The target is a SinR family protein from Acinetobacter.

Target sequence: MMKRRYIICLQNLTEEHNNKLREFFKSNGLGWWHWVGDTWFVTDSSDKFSAGDIRNKVKEIVPGERFVVVEINEKSDTWAGVTTNDPEKKMFSWFKKVWKK

Starting antibody Fv, numbered sequentially along its heavy (H:) and light (L:) chains: VH: QVQLVQSGGGVVQPRRSLRLSCAASGFTFSKYDMHWVRQAPGKGLEWVAVIYAYTGEKYYADSVKGRFTVSRDNSKNTLYLQMNSLRAEDTSVYYCAREREDDPGMSNVQTVLDTWGQGTLVTVSS VL: QPVLTQPPSASGSPGQRVTISCSGSSSNIGIGGVNWYQQLPGTAPKLLIYSDDERASGVPDRFSGSKSGTSASLAISGLQSEDEAVYYCAAVDKNVGYNPVFGGGTKLTVL

A model of the two together, with the target as the first chain:
């Protein structure tokens, strides 16, 4: 099963926007990571969505905002990050368990 | 202190209707997705329905689609399951369950049912 | 016909370690987190483990979970008589609209 990976660069999100995005992701089996501003990292294990499909739904949830959806296609991608206030090291565990799997 | 208290069960004849209630306390009910899960006598758990907190979207197991309706009244902190056209195979203990809130920054594609009601027996018998 | 497969029973003596397996597929365990529930006789299920290996609040550390590929395991060390219960694994399933499916349950007998 091929996992598709997206980065959604949004801005000016409210908590209402965040809750609606989470429900959209949940109902469609999308994993998500949202720790840096309004940028979301999203995984689709079902090969159901293109970047355009995600853009269309996000546009309904966050109307009137400028944003971009980028798909990452290479399995050789790497990541590295620095976090603070993460004593159980949960922020990066998601990249190991969900994103790179 | 988080609590789900259920009511509304009983014995009914096939093709009749029942409504189950699940009263919540000890948490902000309107923020949580809520589920129904059933267990036939001597059998395992079967997921039945969910209602989402924000959009109010509802999803059902195939075995109950078109016959059961989940709903919520946030002003009364109460979850409902309307069961129509009941069949013998609907005989079960019905549990309401609260879904755990995800960490605000990430989700591991899952449904975590962290609080369960005590269960309500529904018996569908001629 | 549970989507997730568990052995129907398991047993162990007090103080021993027991493991309960849960076998799924790329449509469920392979896409998301595995949860475990304990159901004591005559009671509602109780959450033990979520996200494969995270213990729920108040669950002793002698309960542990793990996942490898499309399979998961619950381990109970230091077995106690109050651990006698039915244990269910759960995950979301893409063919059920990413809603929960449960294993058939494993009845654990102590002694």

All structures and outcomes here are computed predictions, and none has been confirmed by experiment.

The substitution H:S107Q fell in CDR-H3, where H:Ser107 packed against the target's Trp32 and shared a backbone-to-backbone hydrogen bond with it. The H:S107Q variant was predicted to bind about as well as the starting design, which stayed as the current lead. Glutamine kept both interactions. A bond between backbones needs no particular side chain, which may be why the longer one made little difference.

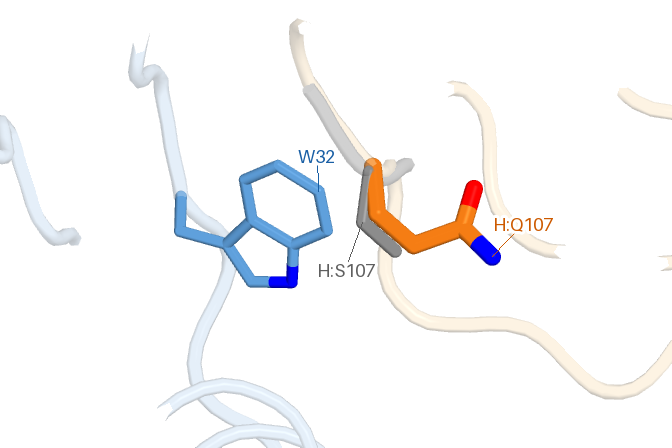
H:S107Q beside the target's Trp32, with the old side chain in gray, the new one in orange and the target in blue. Throughout, dashed lines are the polar contacts of just the one model drawn; some don't hold up in repeat predictions, and the text doesn't count them.

H:S107G removed the side chain from that same serine against the target's Trp32. The outcome was a predicted gain in binding, and this variant became the current lead. Glycine lost the packing but kept the backbone bond. Nearby, H:Pro104 settled against the target's Trp35, while H:Gly105 lost its hydrogen bond to that residue. Glycine's backbone freedom may have let the loop lie more comfortably along the target's strand.

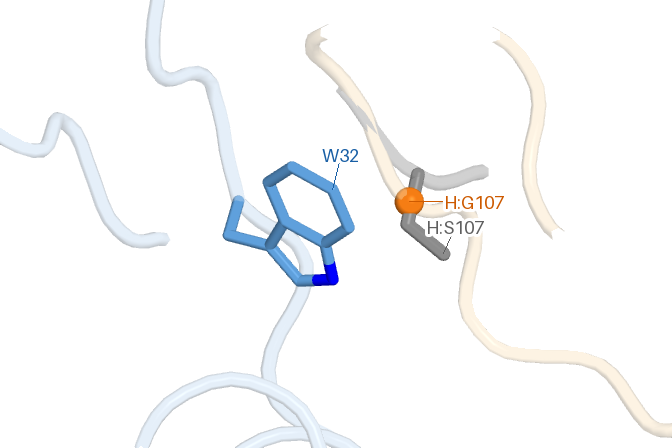
H:S107G with the target's Trp32.

In CDR-L3, L:Y98L replaced a tyrosine that touched the target's Asn28, Gly29, Ser46 and Lys48 and hydrogen-bonded to Ser46. Predicted affinity decreased relative to the current lead. Leucine held on to Asn28 and Gly29 only. Being shorter and lacking a hydroxyl, it apparently could not span the gap to the Ser46 loop.

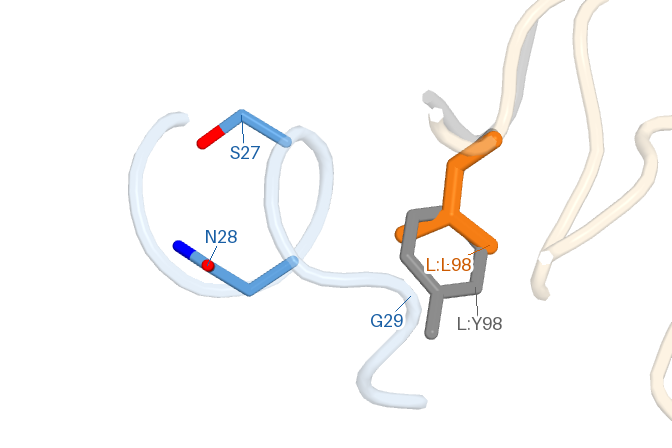
L:Y98L with the target's Ser27, Asn28 and Gly29, the old binder overlaid on the new pose.

H:M106F changed a CDR-H3 methionine that only grazed the target's Trp32, Trp33 and Trp35. I'd call it neutral for predicted binding, and the methionine stayed. Phenylalanine packed against the target's Trp33 and Trp94. An aromatic ring is a natural partner for tryptophans, but these contacts brought no evident benefit.

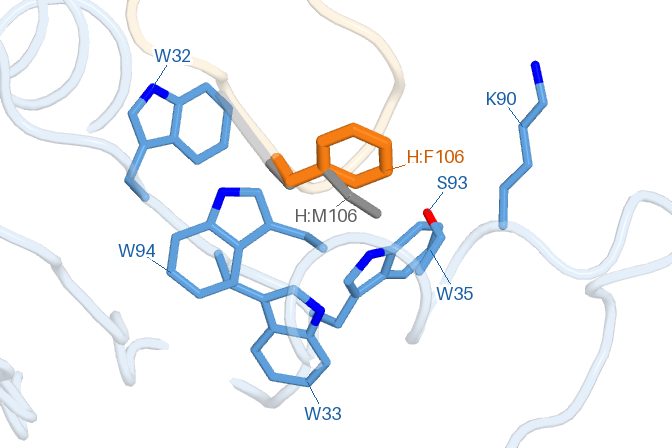
H:M106F with the target's Trp32, Trp33, Trp35, Lys90, Ser93 and Trp94, the old binder overlaid on the new pose.

H:M106H tried a smaller, more polar ring in place of the same loosely engaged methionine. This variant was predicted to bind about as well as the current lead and was not kept. Histidine also reached the target's Trp33 and Trp94, while contact with Trp35 shifted from H:Pro104 packing to an H:Gly105 hydrogen bond. With methionine, phenylalanine and histidine all comparable, the position seemed tolerant.

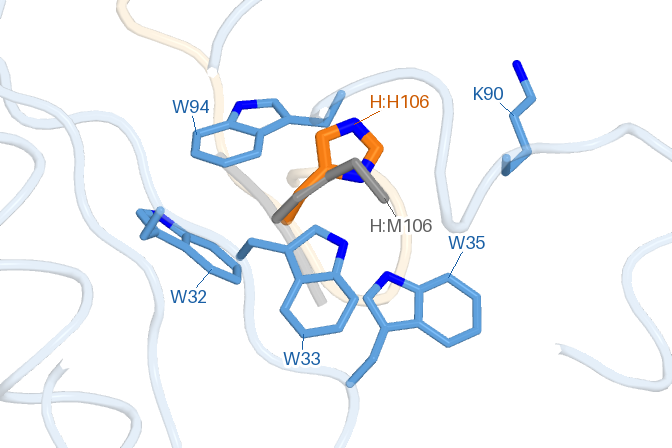
H:M106H with the target's Trp32, Trp33, Trp35, Lys90 and Trp94, the old binder overlaid on the new pose.

Next door, H:G105A added a methyl group to a glycine whose backbone hydrogen-bonded to that of the target's His34. The result was a loss of predicted binding. Alanine kept the bond and touched the target's Trp35, but H:Pro104 came off Trp35 and H:Tyr52 came off the target's Lys26. Even a methyl may have been enough to disturb how the loop sat.

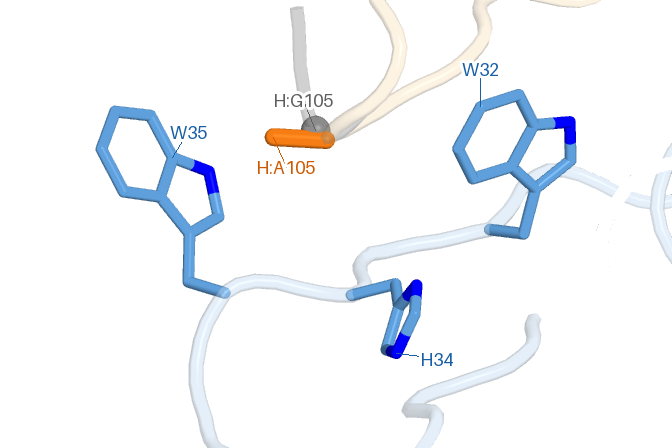
H:G105A with the target's Trp32, His34 and Trp35.

H:G107F put a large ring on the glycine bonded to the backbone of the target's Trp32. Against the current lead, predicted affinity fell. The pose was too uncertain for new contacts to be read from it. Since glutamine had matched serine here, length alone is an unlikely explanation, though a rigid, bulky ring may have been harder to accommodate.

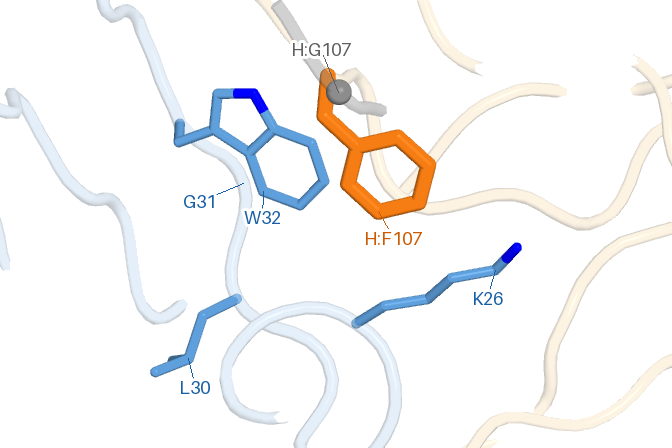
H:G107F with the target's Lys26, Leu30, Gly31 and Trp32.

H:D102Y replaced a CDR-H3 aspartate that rested against the target's Trp32. I'd count it a loser for predicted binding. Tyrosine touched the target's Arg22 and Lys26 as well as Trp32, and the loop rearranged, with H:Pro104 trading its packing on Trp35 for a backbone hydrogen bond to Arg22. Losing a negative charge near those basic residues may have cost more than the extra packing returned.

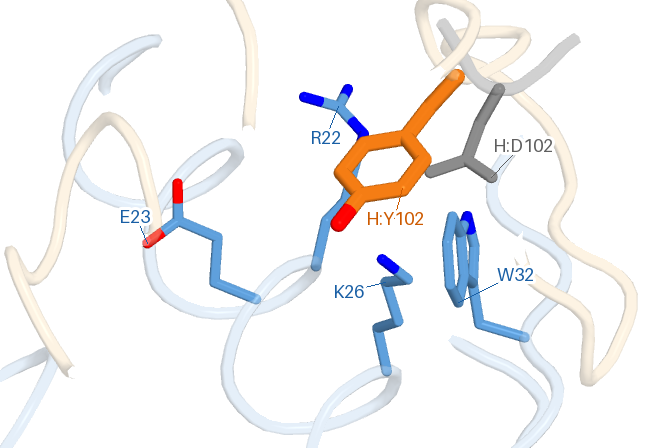
H:D102Y with the target's Arg22, Glu23, Lys26 and Trp32, the old binder overlaid on the new pose.

Further along CDR-H3, H:V109N swapped out a valine lying against the target's Gly29 and Leu30. The H:V109N variant was predicted to bind worse. Asparagine stayed on Gly29 and hydrogen-bonded to its backbone, but left Leu30, and L:Ile31 lost touch with the target's Ser45. The new bond probably did not make up for a small hydrophobic contact, as an amide must shed water to enter an interface.

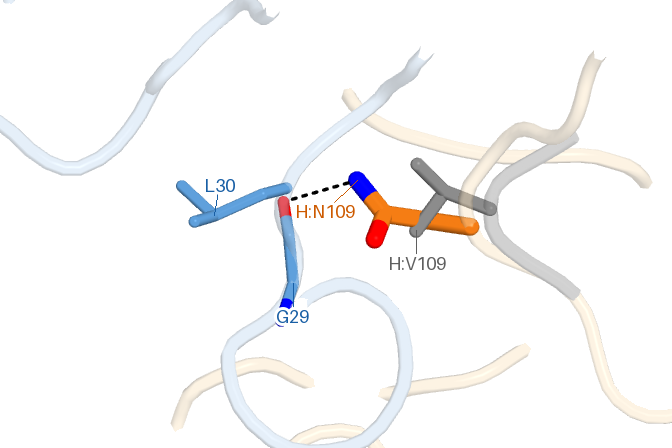
H:V109N with the target's Gly29 and Leu30, the old binder overlaid on the new pose.

In CDR-H2, H:A53K replaced an alanine that just brushed the target's Glu23. The outcome was a gain in predicted binding, and the lysine joined H:Gly107 in the current lead. It too made only glancing contact with Glu23, so the contacts do not explain the gain. A positive charge near that glutamate could have helped at a distance, but no salt bridge appeared.

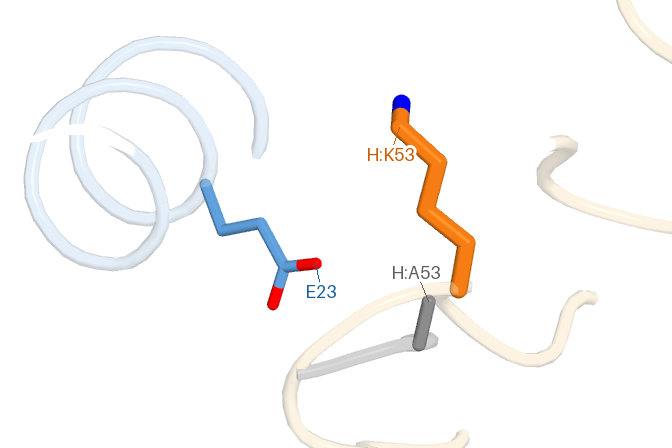
H:A53K with the target's Glu23.

L:S26T altered a CDR-L1 serine that had no consistent contact with the target. Predicted affinity was maintained, and the current lead stayed as it was. Threonine also sat clear of the target, so its extra methyl presumably had nothing to act on.

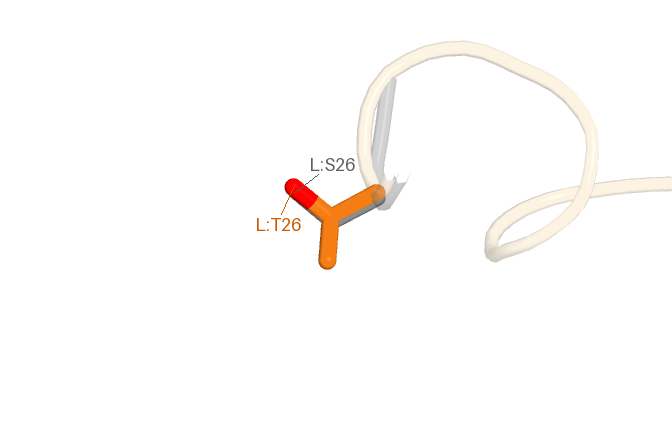
L:S26T, the old binder overlaid on the new pose, with no target residue near enough to draw.

H:Y52W enlarged a CDR-H2 tyrosine that lay across Glu23, Lys26 and Ser27 on the target's helix. On the predictions, I'd call this one a loser for binding. Tryptophan kept Glu23 and Ser27 but lost Lys26. The variant fell behind even though a close approach of like charges, between H:Asp33 and the target's Glu23, also disappeared. The larger ring probably fitted this stretch of helix less well.

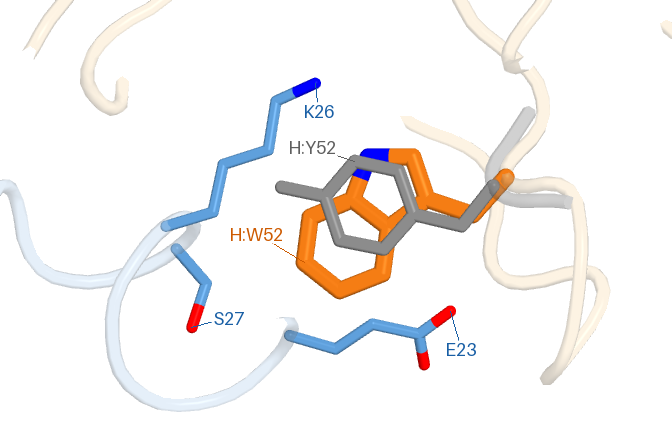
H:Y52W with the target's Glu23, Lys26 and Ser27.

L:G30L added a side chain to a CDR-L1 glycine that made no lasting contact with the target. The variant was expected to bind about as well as the current lead and was set aside. Leucine found no steady partner either, suggesting that hydrophobic bulk does little where it cannot reach the target.

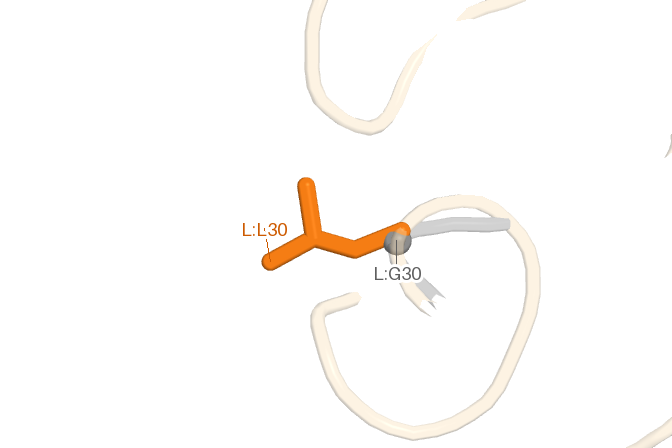
L:G30L, the old binder overlaid on the new pose, with no target residue near enough to draw.

In CDR-L3, L:K94Y replaced a lysine that skimmed the target's Ser46. The result was a predicted loss of binding. Tyrosine packed against the target's Met1, and L:Tyr98 gained packing on Ser46, but H:Tyr52 lost the target's Lys26 and H:Pro104 lost its Trp35. Reaching for the target's N-terminus may have shifted the binder at the expense of its heavy-chain contacts.

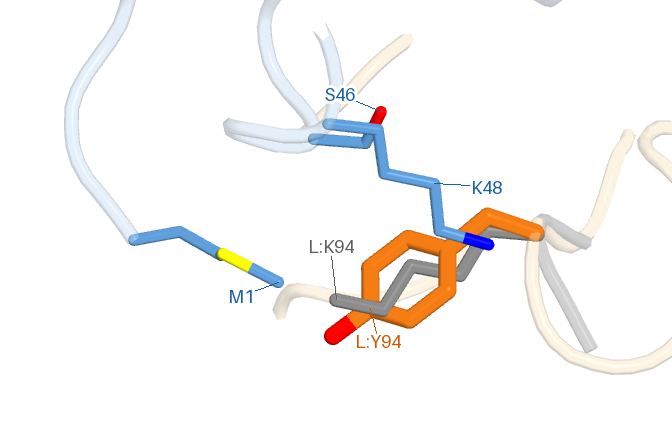
L:K94Y with the target's Met1, Ser46 and Lys48, the old binder overlaid on the new pose.

L:I31L reshaped a CDR-L1 isoleucine that leaned on the target's Ser45. Predicted affinity held level with the current lead, and the isoleucine was retained. Leucine touched the target's Ser46 as well as Ser45. The side chains are alike in size and hydrophobicity, and this loop seemed indifferent to their branching.

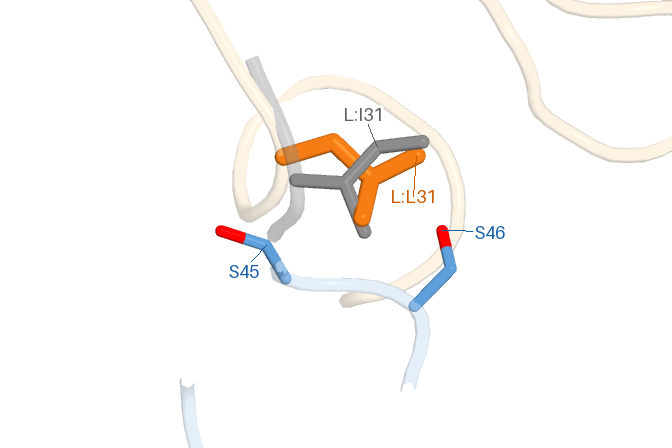
L:I31L with the target's Ser45 and Ser46.

L:Y98E put an acid in place of the tyrosine that now packed on the target's Asn28 and Gly29 and hydrogen-bonded to its Ser46. I'd call it a loser for predicted binding, by a wide margin. Glutamate touched the target's Ser27 and Asn28, hydrogen-bonded to the Gly29 backbone and formed a salt bridge with Lys48, while the CDR-H3 contacts around Trp35 rearranged. Like leucine, it lost Ser46. Both results suggest that the ring and hydroxyl mattered, and the cost of partly burying a charge may explain the steeper drop here.

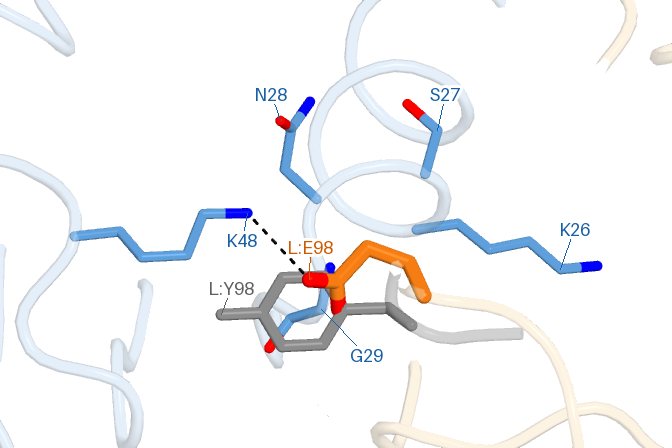
L:Y98E with the target's Lys26, Ser27, Asn28, Gly29 and Lys48, the old binder overlaid on the new pose.

H:Y52H shrank the tyrosine lying across the target's Glu23, Lys26 and Ser27. This variant was predicted to bind worse than the current lead. Histidine made only faint contact with Glu23 and Ser27, and none with Lys26. A smaller ring and a larger one had now both lost Lys26, which suggests that tyrosine's particular shape suited the site.

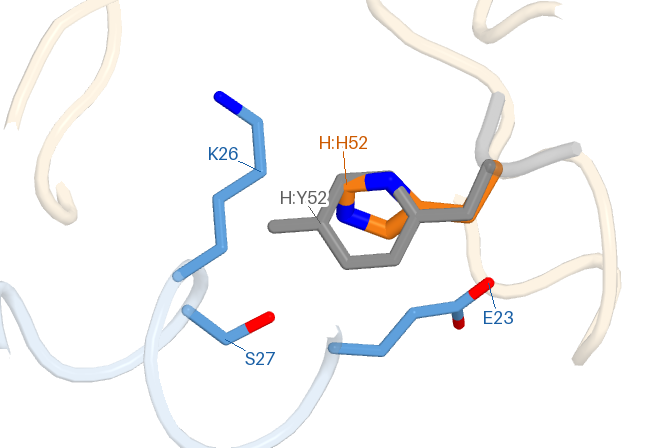
H:Y52H with the target's Glu23, Lys26 and Ser27.

In CDR-H1, H:D33Y replaced an aspartate that sat close to the like charge of the target's Glu23. It had formed a salt bridge with the target's Lys26 in the starting design, but no longer did in the current lead. The outcome was a gain in predicted binding, and the substitution was kept. Tyrosine hydrogen-bonded to Glu23 and packed against both Glu23 and Lys26. H:Tyr52 gained a hydrogen bond to the backbone of the target's Ser27, while H:Thr55 lost its packing on Glu23 and H:Asp102 came off the target's Trp32. The likely benefit was turning a repulsion into a hydrogen bond while covering more of the helix.

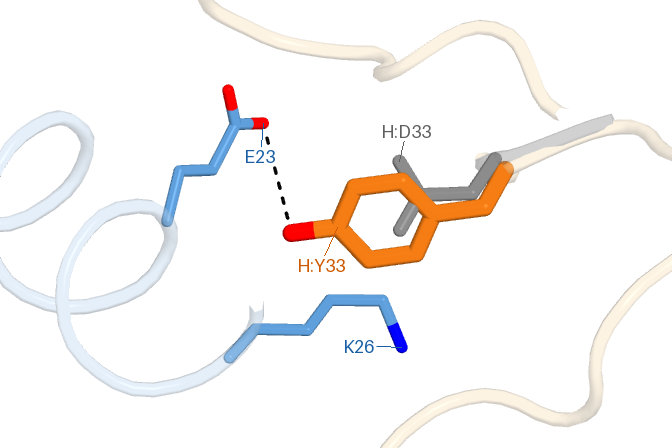
H:D33Y with the target's Glu23 and Lys26.

The best design overall carried H:S107G, H:A53K and H:D33Y. It was predicted to bind far better than the starting design, with moderate confidence in the modelled interface.

Final sequence: VH: QVQLVQSGGGVVQPRRSLRLSCAASGFTFSKYYMHWVRQAPGKGLEWVAVIYKYTGEKYYADSVKGRFTVSRDNSKNTLYLQMNSLRAEDTSVYYCAREREDDPGMGNVQTVLDTWGQGTLVTVSS VL: QPVLTQPPSASGSPGQRVTISCSGSSSNIGIGGVNWYQQLPGTAPKLLIYSDDERASGVPDRFSGSKSGTSASLAISGLQSEDEAVYYCAAVDKNVGYNPVFGGGTKLTVL

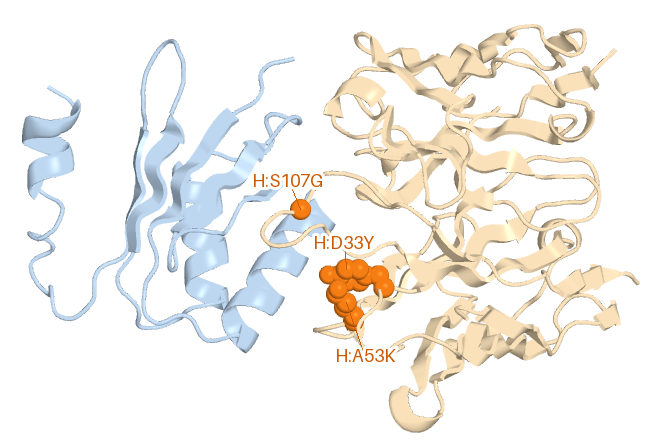
The final complex, with the target in pale blue, the binder in pale orange and the side chains that differ from the start as orange spheres.

Along the target's helix, the predictions favor tyrosines and hydrogen-bond donors. H:Tyr33 and H:Tyr52 covered the target's Glu23 and Lys26, H:Tyr54 reached its Asn19, and H:Tyr59 rested on its Ser27. H:Thr55 also bonded to Glu23, and H:Glu99 paired with Lys26. Tyrosine was preferred to aspartate at H:33 and to tryptophan or histidine at H:52. Lysine beat alanine at H:53, for less certain reasons.

From the target's Trp32 to Trp35, the predictions favor a close fit of the CDR-H3 backbone, with glycine at H:105 and H:107 and H:Pro104 against Trp35. H:106 accepted methionine, phenylalanine or histidine. Hydrophobic valine was preferred to asparagine at H:109, beside the target's Gly29 and Leu30. On the light chain, L:98 called for tyrosine to link the target's Asn28 and Gly29 with Ser46, while either isoleucine or leucine served at L:31.

The predictions argue against an acid beside the target's Glu23 or at L:98, added bulk on the two CDR-H3 glycines, and tyrosine at H:102 or L:94. Several substitutions made new contacts and still lowered predicted binding, so an added contact is best weighed against the interactions it displaces.